Binder Variants Against a DUF192 Domain-Containing Protein

The target is a DUF192 domain-containing protein from Actinomycetota.

Target sequence: MPWLLRDDKVLASVEVADSRSARRRGLLGRDGFEGVLLFEGTRSVHSVGMRFPIDVAFCDADMHVIKTMRVVPHRITVPVWSARHVLEAEAGSFARWGLTVGDQLEIRGEHPDH

Starting minibinder sequence: QNYGKVFKSKEDIEQFKAETRVIIKQFPDKMTKAQIAELYKLLDEADDDPKAYERILEILKEVFGMHN

Predicted starting complex, target first:
Amino acid sequence: MPWLLRDDKVLASVEVADSRSARRRGLLGRDGFEGVLLFEGTRSVHSVGMRFPIDVAFCDADMHVIKTMRVVPHRITVPVWSARHVLEAEAGSFARWGLTVGDQLEIRGEHPDH
Amino acid sequence: QNYGKVFKSKEDIEQFKAETRVIIKQFPDKMTKAQIAELYKLLDEADDDPKAYERILEILKEVFGMHN
């Protein structure tokens, strides 16, 4: 299971939306979520059918955070054309991690303590 | 009615439609004339057709990679 890091510190576990069904479903049907969901090759997201608000980070190809926003259910975001990847987490997660615009993030396949 | 299963209220549907219109106006050069025309037709249908919003999202996915 991949991990989200900043400056070699673990912020969260990562779930990768790497199939067609996973990308379509995302966080739909869940009542909450711990960790972060990664969509690669994405410039925009929607929350139609979501049951809880989410924190969204738009990242460039190198996983620099270029924009963050809170998305309440049943919305669509204006595309961020410079984005290449999107991270989604339960609302409040980014504040808890101190994740902000300008952060250099890393996805690592193994937990640093393993 | 579809908003009773996916959208919680009429207000949520109207906001979704407004946001879609903003995207069409901001990125007309990223879509074909046919895609733009279909999006506007679907926006007119969204209150009464549970498949209209799904088709809107499908078009936005094709153009922008929109997911979730």

All structures here are computed models, and all binding outcomes are predictions drawn from them, not measurements.

Q: Is the interaction likely to be reinforced by changing the binder's isoleucine 23 to leucine and asparagine 68 to phenylalanine?

A: No, likely undermined. Originally, Ile23 rests against target Ile76, Val78 and Pro79, while Asn68 hydrogen-bonds to the target backbone. The variant cannot be placed reliably, so its contacts offer no explanation. The starting binder remains the template, the best design so far, on which each variant is built.

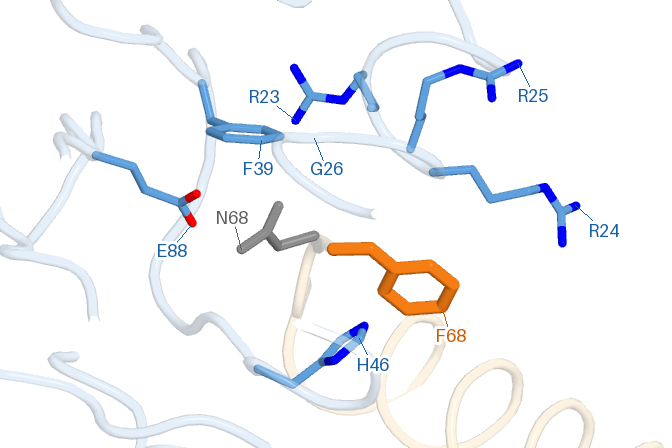
Asparagine 68 to phenylalanine, with the old side chain gray, the new one orange, and target residues including Arg23, Phe39 and His46 blue. Dashes in these pictures mark polar contacts in a single prediction; the discussion ignores those that don't recur across predictions.

Q: For predicted binding, is changing phenylalanine 7 to valine and histidine 67 to aspartate an upgrade or a downgrade?

A: Neither; a sideways move. The smaller Val7 loses target Val48 and only grazes His74, while Asp67 forms a salt bridge with target Arg23. Loss and gain may cancel, and neither replacement is kept.

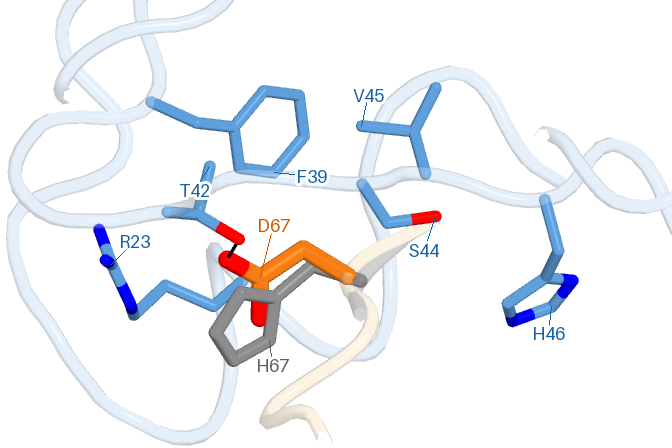
Histidine 67 to aspartate, near target Arg23, Phe39 and Thr42.

Q: How does changing aspartate 12 to serine alter the modelled interaction?

A: It leaves it essentially unaltered. Ser12, in the first helix, still touches target His74 but gives up the salt bridge to Arg75, suggesting that this bridge contributes little. The template stays.

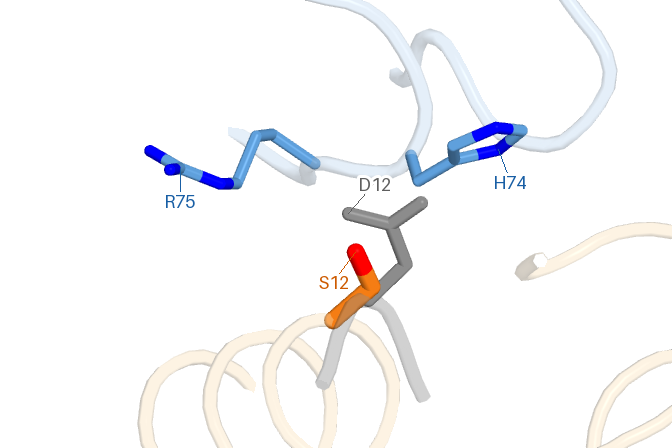
Aspartate 12 to serine, beside target His74 and Arg75.

Q: Does the asparagine 68 to glutamine variant hold the target more tightly?

A: Seemingly not; its predicted grip stays similar. Asn68 bonds to the backbone of target Leu27 and His46. The longer glutamine still bonds to His46 and reaches target Arg25, Gly26, Leu28 and Met50, but this broader contact brings no clear benefit and is not adopted.

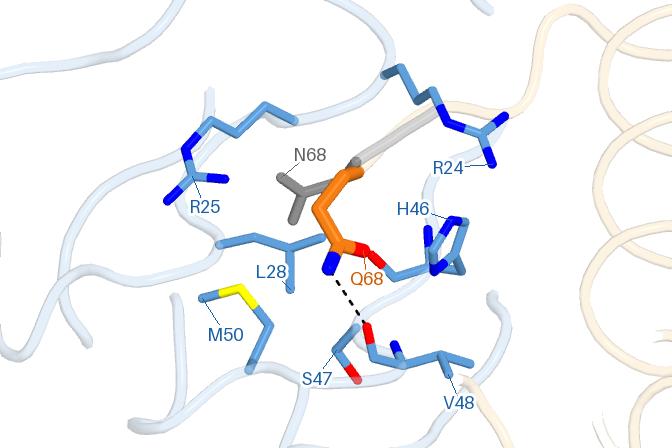
Asparagine 68 to glutamine, among target Arg25, Leu28, His46 and Met50.

Q: I'm considering ordering the variant with aspartate 12 to glutamate and phenylalanine 16 to threonine. Is it predicted to bind better or worse than the template?

A: Neither, it's about the same. Glu12 keeps target His74 without the Arg75 bridge. Thr16 keeps target Ile76 but loses Val48, and binder Ile23 slips off Ile76. The ring at position 16 seems dispensable here, though the template retains it.

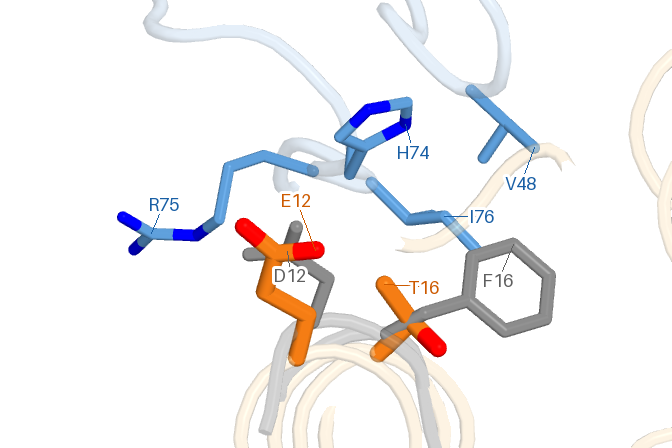
Phenylalanine 16 to threonine and aspartate 12 to glutamate, with target Val48, His74, Arg75 and Ile76.

Q: Claim: the glutamine 15 to aspartate variant is a better binder than the template. Agree or disagree?

A: Disagree; it is predicted to bind worse. Gln15 lies against target Arg75, where a negative charge might look attractive. However, the variant has no dependable modelled position, leaving the cause unclear. Gln15 stays.

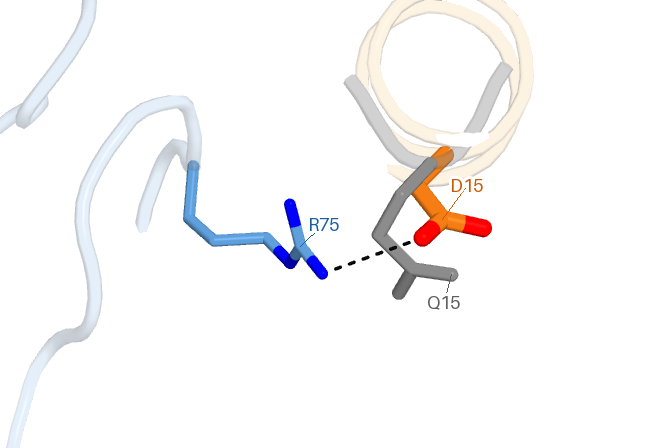
Glutamine 15 to aspartate, beside target Arg75.

Q: Is the interaction likely to be reinforced by changing glutamate 19 to aspartate?

A: Yes, likely reinforced. Asp19 preserves the salt bridge to target Arg75 and the hydrogen bond to the Ile76 backbone, and now also nestles against Ile76. The shorter acid may allow a closer fit, even though binder Asp12 loses its own Arg75 bridge. This variant becomes the template.

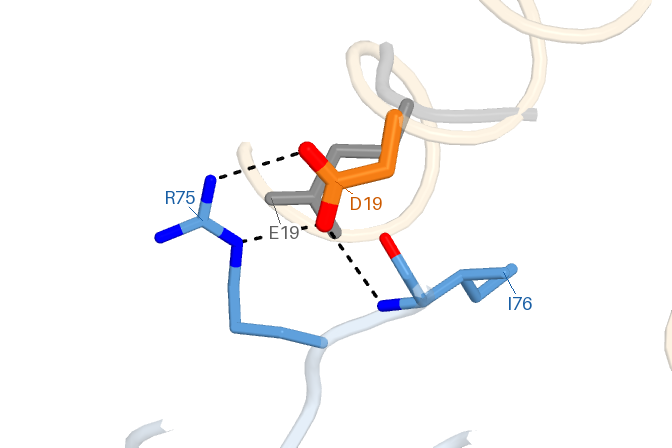
Glutamate 19 to aspartate, with target Arg75 and Ile76.

Q: For predicted binding, is changing histidine 67 to asparagine and asparagine 68 to isoleucine an upgrade or a downgrade?

A: A large upgrade. Position 67 leaves target Arg23 and Thr42 to touch Val45 and hydrogen-bond with Glu88 and the His46 backbone. Ile68 gives up asparagine's hydrogen bonds and only brushes the target. Nearby, binder Phe64 and Gly65 gain backbone bonds to target Arg43 and Ser44, suggesting a better-seated tail. Neither replacement can be credited alone, and both enter the template.

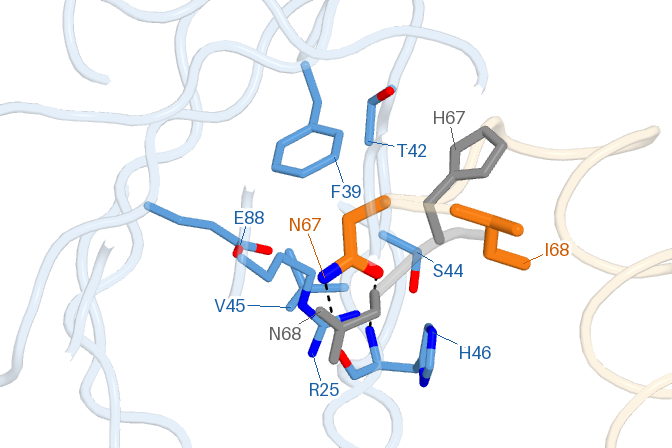
Histidine 67 to asparagine and asparagine 68 to isoleucine, near target Phe39, Val45, His46 and Glu88.

Q: How does changing aspartate 19 to glutamine and glycine 65 to threonine alter the modelled interaction?

A: It is greatly diminished, and no trustworthy complex emerges. Glutamine removes the charge that paired with target Arg75, while threonine may hinder the backbone bond to target Ser44. Either could be responsible, and both are dropped.

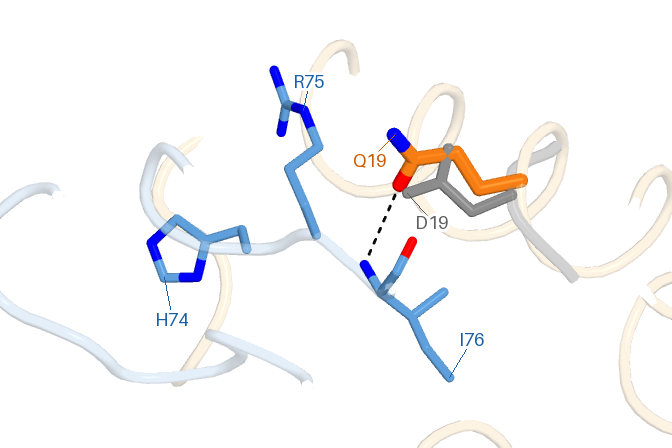
Aspartate 19 to glutamine, with target His74, Arg75 and Ile76.

Q: Does the variant with lysine 5 to glutamate and glutamate 54 to arginine hold the target more tightly?

A: Seemingly not; its predicted grip stays similar. Neither position makes lasting contact with the target before or after, which probably explains why the charge reversals are tolerated. The template is unchanged.

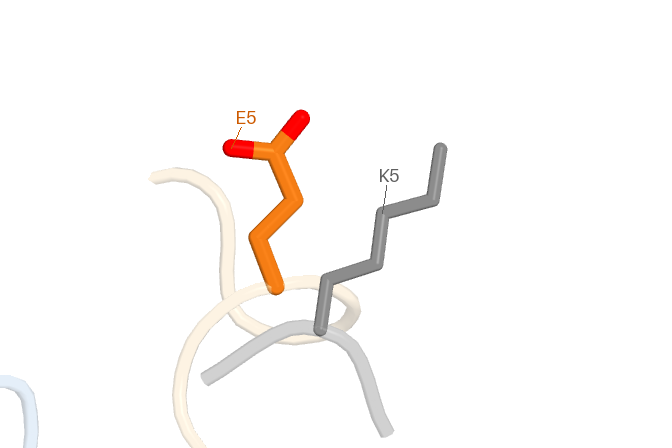
Lysine 5 to glutamate, with no target residue close enough to draw.

Q: Before I order it, is the variant with glutamine 15 to leucine and isoleucine 68 to glutamine better or worse than the template?

A: Worse; predicted binding drops. Leu15 touches target Arg75 as glutamine does. Gln68 gains contacts around target Arg23, Leu28 and Met50, but binder Gly65 and Asn67 lose their bonds to the backbone of target Ser44 and His46. The tail may be pulled out of place. The template stands.

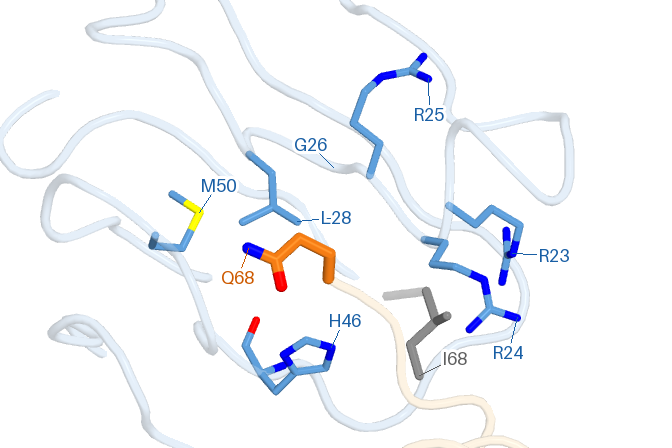
Isoleucine 68 to glutamine near target Arg23, Leu28 and Met50, with the old binder laid onto the new pose.

Q: Claim: changing isoleucine 13 to leucine and glutamine 15 to leucine makes a better binder than the template. Agree or disagree?

A: Agree, it is predicted to bind better. The contacts do not show why: position 13 still has no steady target partner, and position 15 still meets target Arg75. Leucine's preference for helices might help at either site. Both replacements join the template.

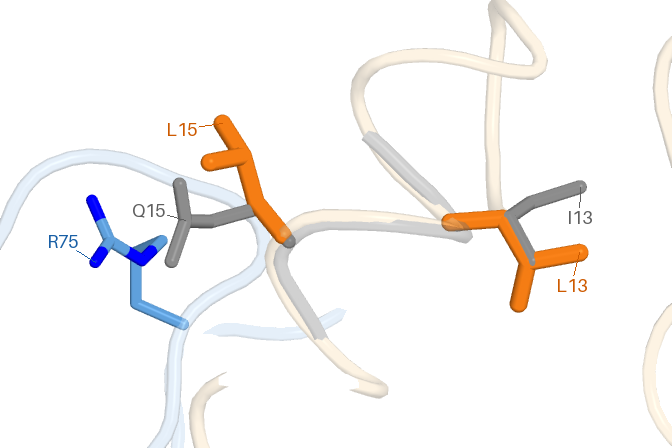
Glutamine 15 to leucine and isoleucine 13 to leucine, with target Arg75.

Q: Is the interaction likely to be reinforced by changing aspartate 12 to glutamate alone?

A: No, likely undermined. Both acids touch target His74, so the contacts leave the drop unexplained. The same replacement was part of a neutral pair on an earlier template, so context may matter. Asp12 stays.

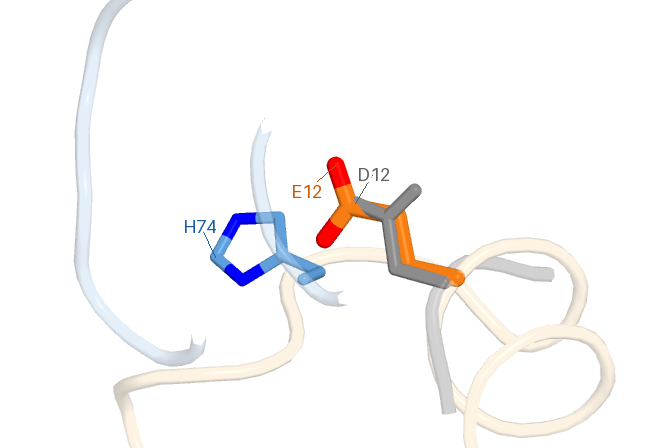
Aspartate 12 to glutamate, beside target His74.

Q: For predicted binding, is isoleucine 68 to glutamine on its own an upgrade or a downgrade?

A: A downgrade. Ile68 touches only target His46, whereas Gln68 also reaches Arg23, Arg25, Gly26, Leu28 and Met50. Again binder Gly65 and Asn67 lose their bonds to the target backbone, now traceable to this replacement. Extra contact at the tip apparently cannot repay that loss, so Ile68 stays.

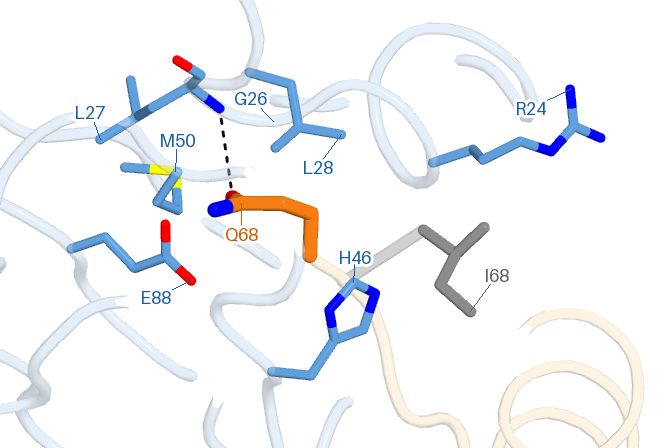
Isoleucine 68 to glutamine near target Leu28, His46 and Met50, with the old binder overlaid on the new pose.

Q: How does changing phenylalanine 27 to leucine alter the modelled interaction?

A: It is sharply diminished. Phe27 covers target Val78 and Pro79, while Leu27 meets Pro79 and Trp81. Binder Ile23 and Leu60 also lose target Pro79 and Ile76, respectively, and binder Phe64 loses its backbone bond. The broad ring seems to support the surrounding interface, and the template keeps it.

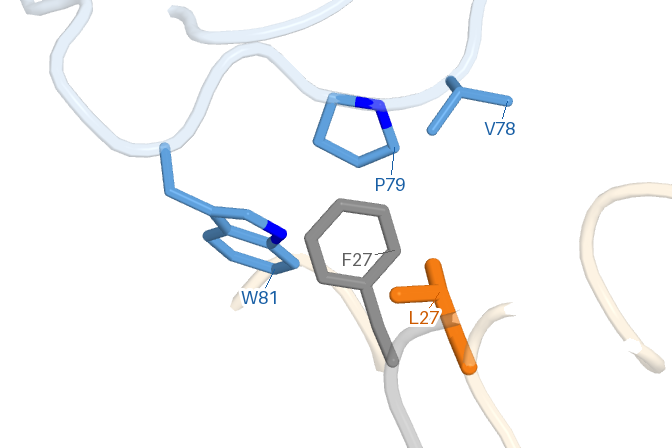
Phenylalanine 27 to leucine, with target Val78, Pro79 and Trp81.

Q: Does the variant with valine 6 to leucine and methionine 66 to lysine hold the target more tightly?

A: Seemingly not; its predicted grip loosens greatly. Leu6 makes fuller contact with target Val48, but Lys66 abandons methionine's place against target Ser44, Val45 and His46 for a backbone bond to Gly41. A charge may be unwelcome in that place, although the replacements are not tested separately. Neither is kept.

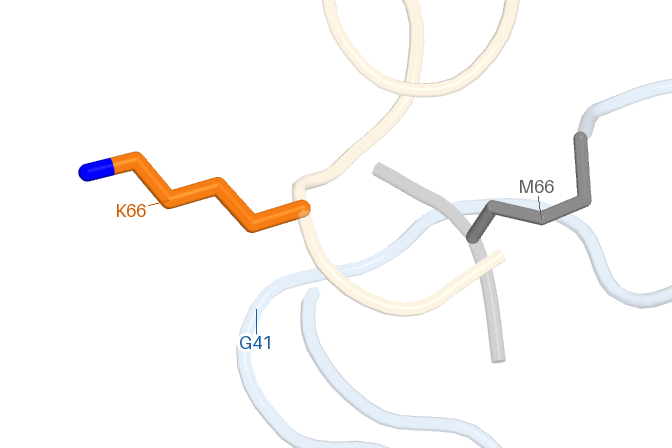
Methionine 66 to lysine near target Gly41, with the old binder overlaid on the new pose.

Q: I might order the variant with glycine 65 to aspartate and asparagine 67 to aspartate. Is it better or worse than the template?

A: Much worse; predicted binding drops steeply. Asp65 and Asp67 form salt bridges with target Arg43 and Arg23, but the tail's hydrogen bonds to target Arg43, Ser44, His46 and Glu88 disappear. Aspartate lacks glycine's flexibility and asparagine's hydrogen-bond donor, and either loss could matter. The template stands.

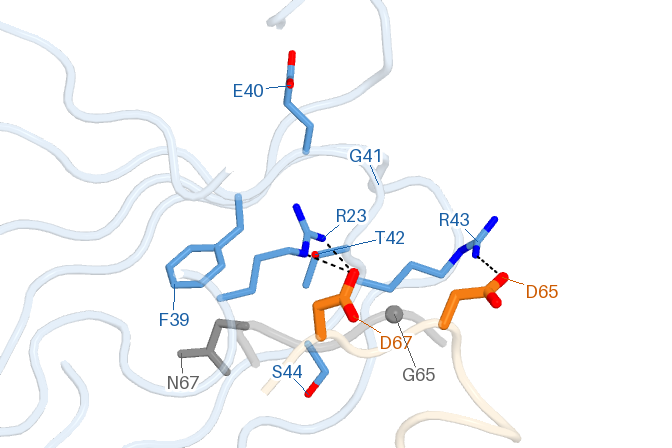
Asparagine 67 to aspartate and glycine 65 to aspartate, near target Arg23, Arg43 and Ser44.

Q: Claim: changing valine 6 to tyrosine and phenylalanine 64 to tyrosine improves on the template. Agree or disagree?

A: Disagree; it is predicted to bind far worse. Tyr6 turns glancing contact into packing against target Leu28, Val48 and Gly49, and Tyr64 retains target Pro79 and Trp81. Yet the backbone bonds to target Arg43 and Ser44 vanish. Added bulk at either site may shift the binder, and both replacements are dropped.

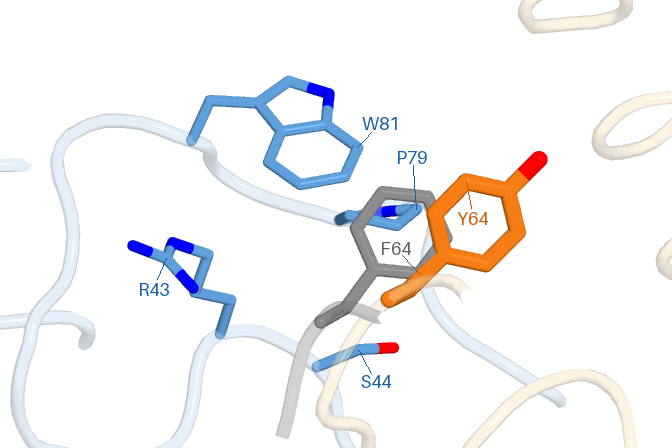
Phenylalanine 64 to tyrosine, with target Arg43, Ser44, Pro79 and Trp81.

Q: Is the interaction likely to be reinforced by changing tyrosine 53 to valine and phenylalanine 64 to isoleucine?

A: No, likely undermined. Val53 scarcely reaches target Val48, where tyrosine rests. Ile64 keeps target Pro79 and Trp81, but its backbone bond to Arg43 passes to binder Gly65. Losing either ring may loosen the fit, so the template stays.

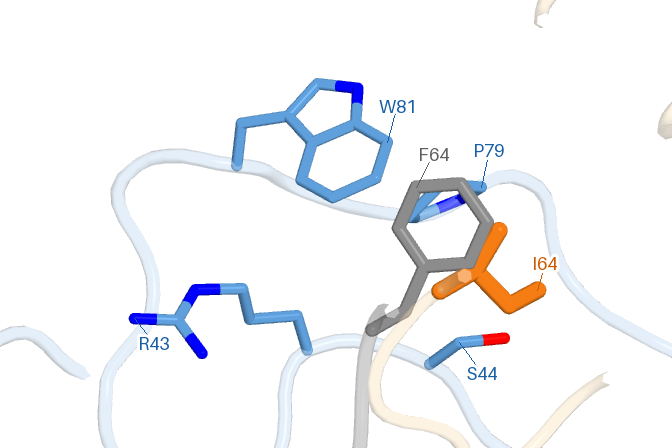
Phenylalanine 64 to isoleucine, with target Arg43, Ser44, Pro79 and Trp81.

The best design overall carries Leu13, Leu15, Asp19, Asn67 and Ile68. It has a confidently modelled interface and is predicted to bind far better than the start.

Final sequence: QNYGKVFKSKEDLELFKADTRVIIKQFPDKMTKAQIAELYKLLDEADDDPKAYERILEILKEVFGMNI

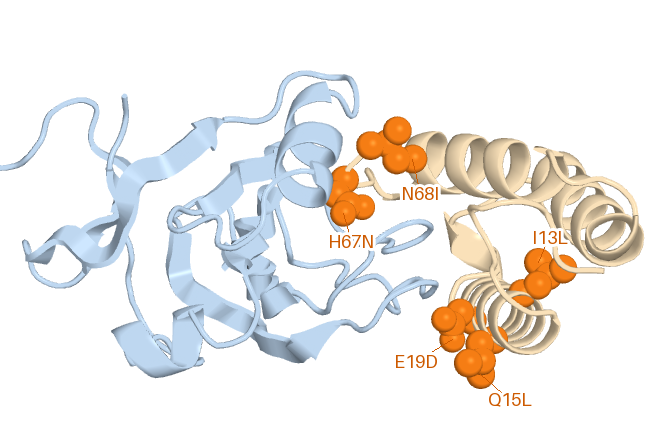
The whole final complex, with the target pale blue, the binder pale orange, and side chains that differ from the start as orange spheres.

The predictions favor a binder that covers target Val48, Ile76, Val78, Pro79 and Trp81 with nonpolar side chains. Binder Phe27 has the clearest support, accompanied by Phe7, Phe16, Ile23, Tyr53, Leu57, Leu60 and Phe64. On the first helix, they favor a short acid at position 19, facing target Arg75 and Ile76, and the leucine pair at 13 and 15.

They also favor a tail bonded along the target backbone from Arg43 to His46, with flexible Gly65, uncharged Met66, an amide at 67 facing target Glu88, and isoleucine rather than glutamine at 68. They argue against shrinking Phe27 to leucine, lengthening Asp12 in this setting, or placing aspartate at 15, and against gaining salt bridges or extra contacts at the expense of the tail's backbone hydrogen bonds.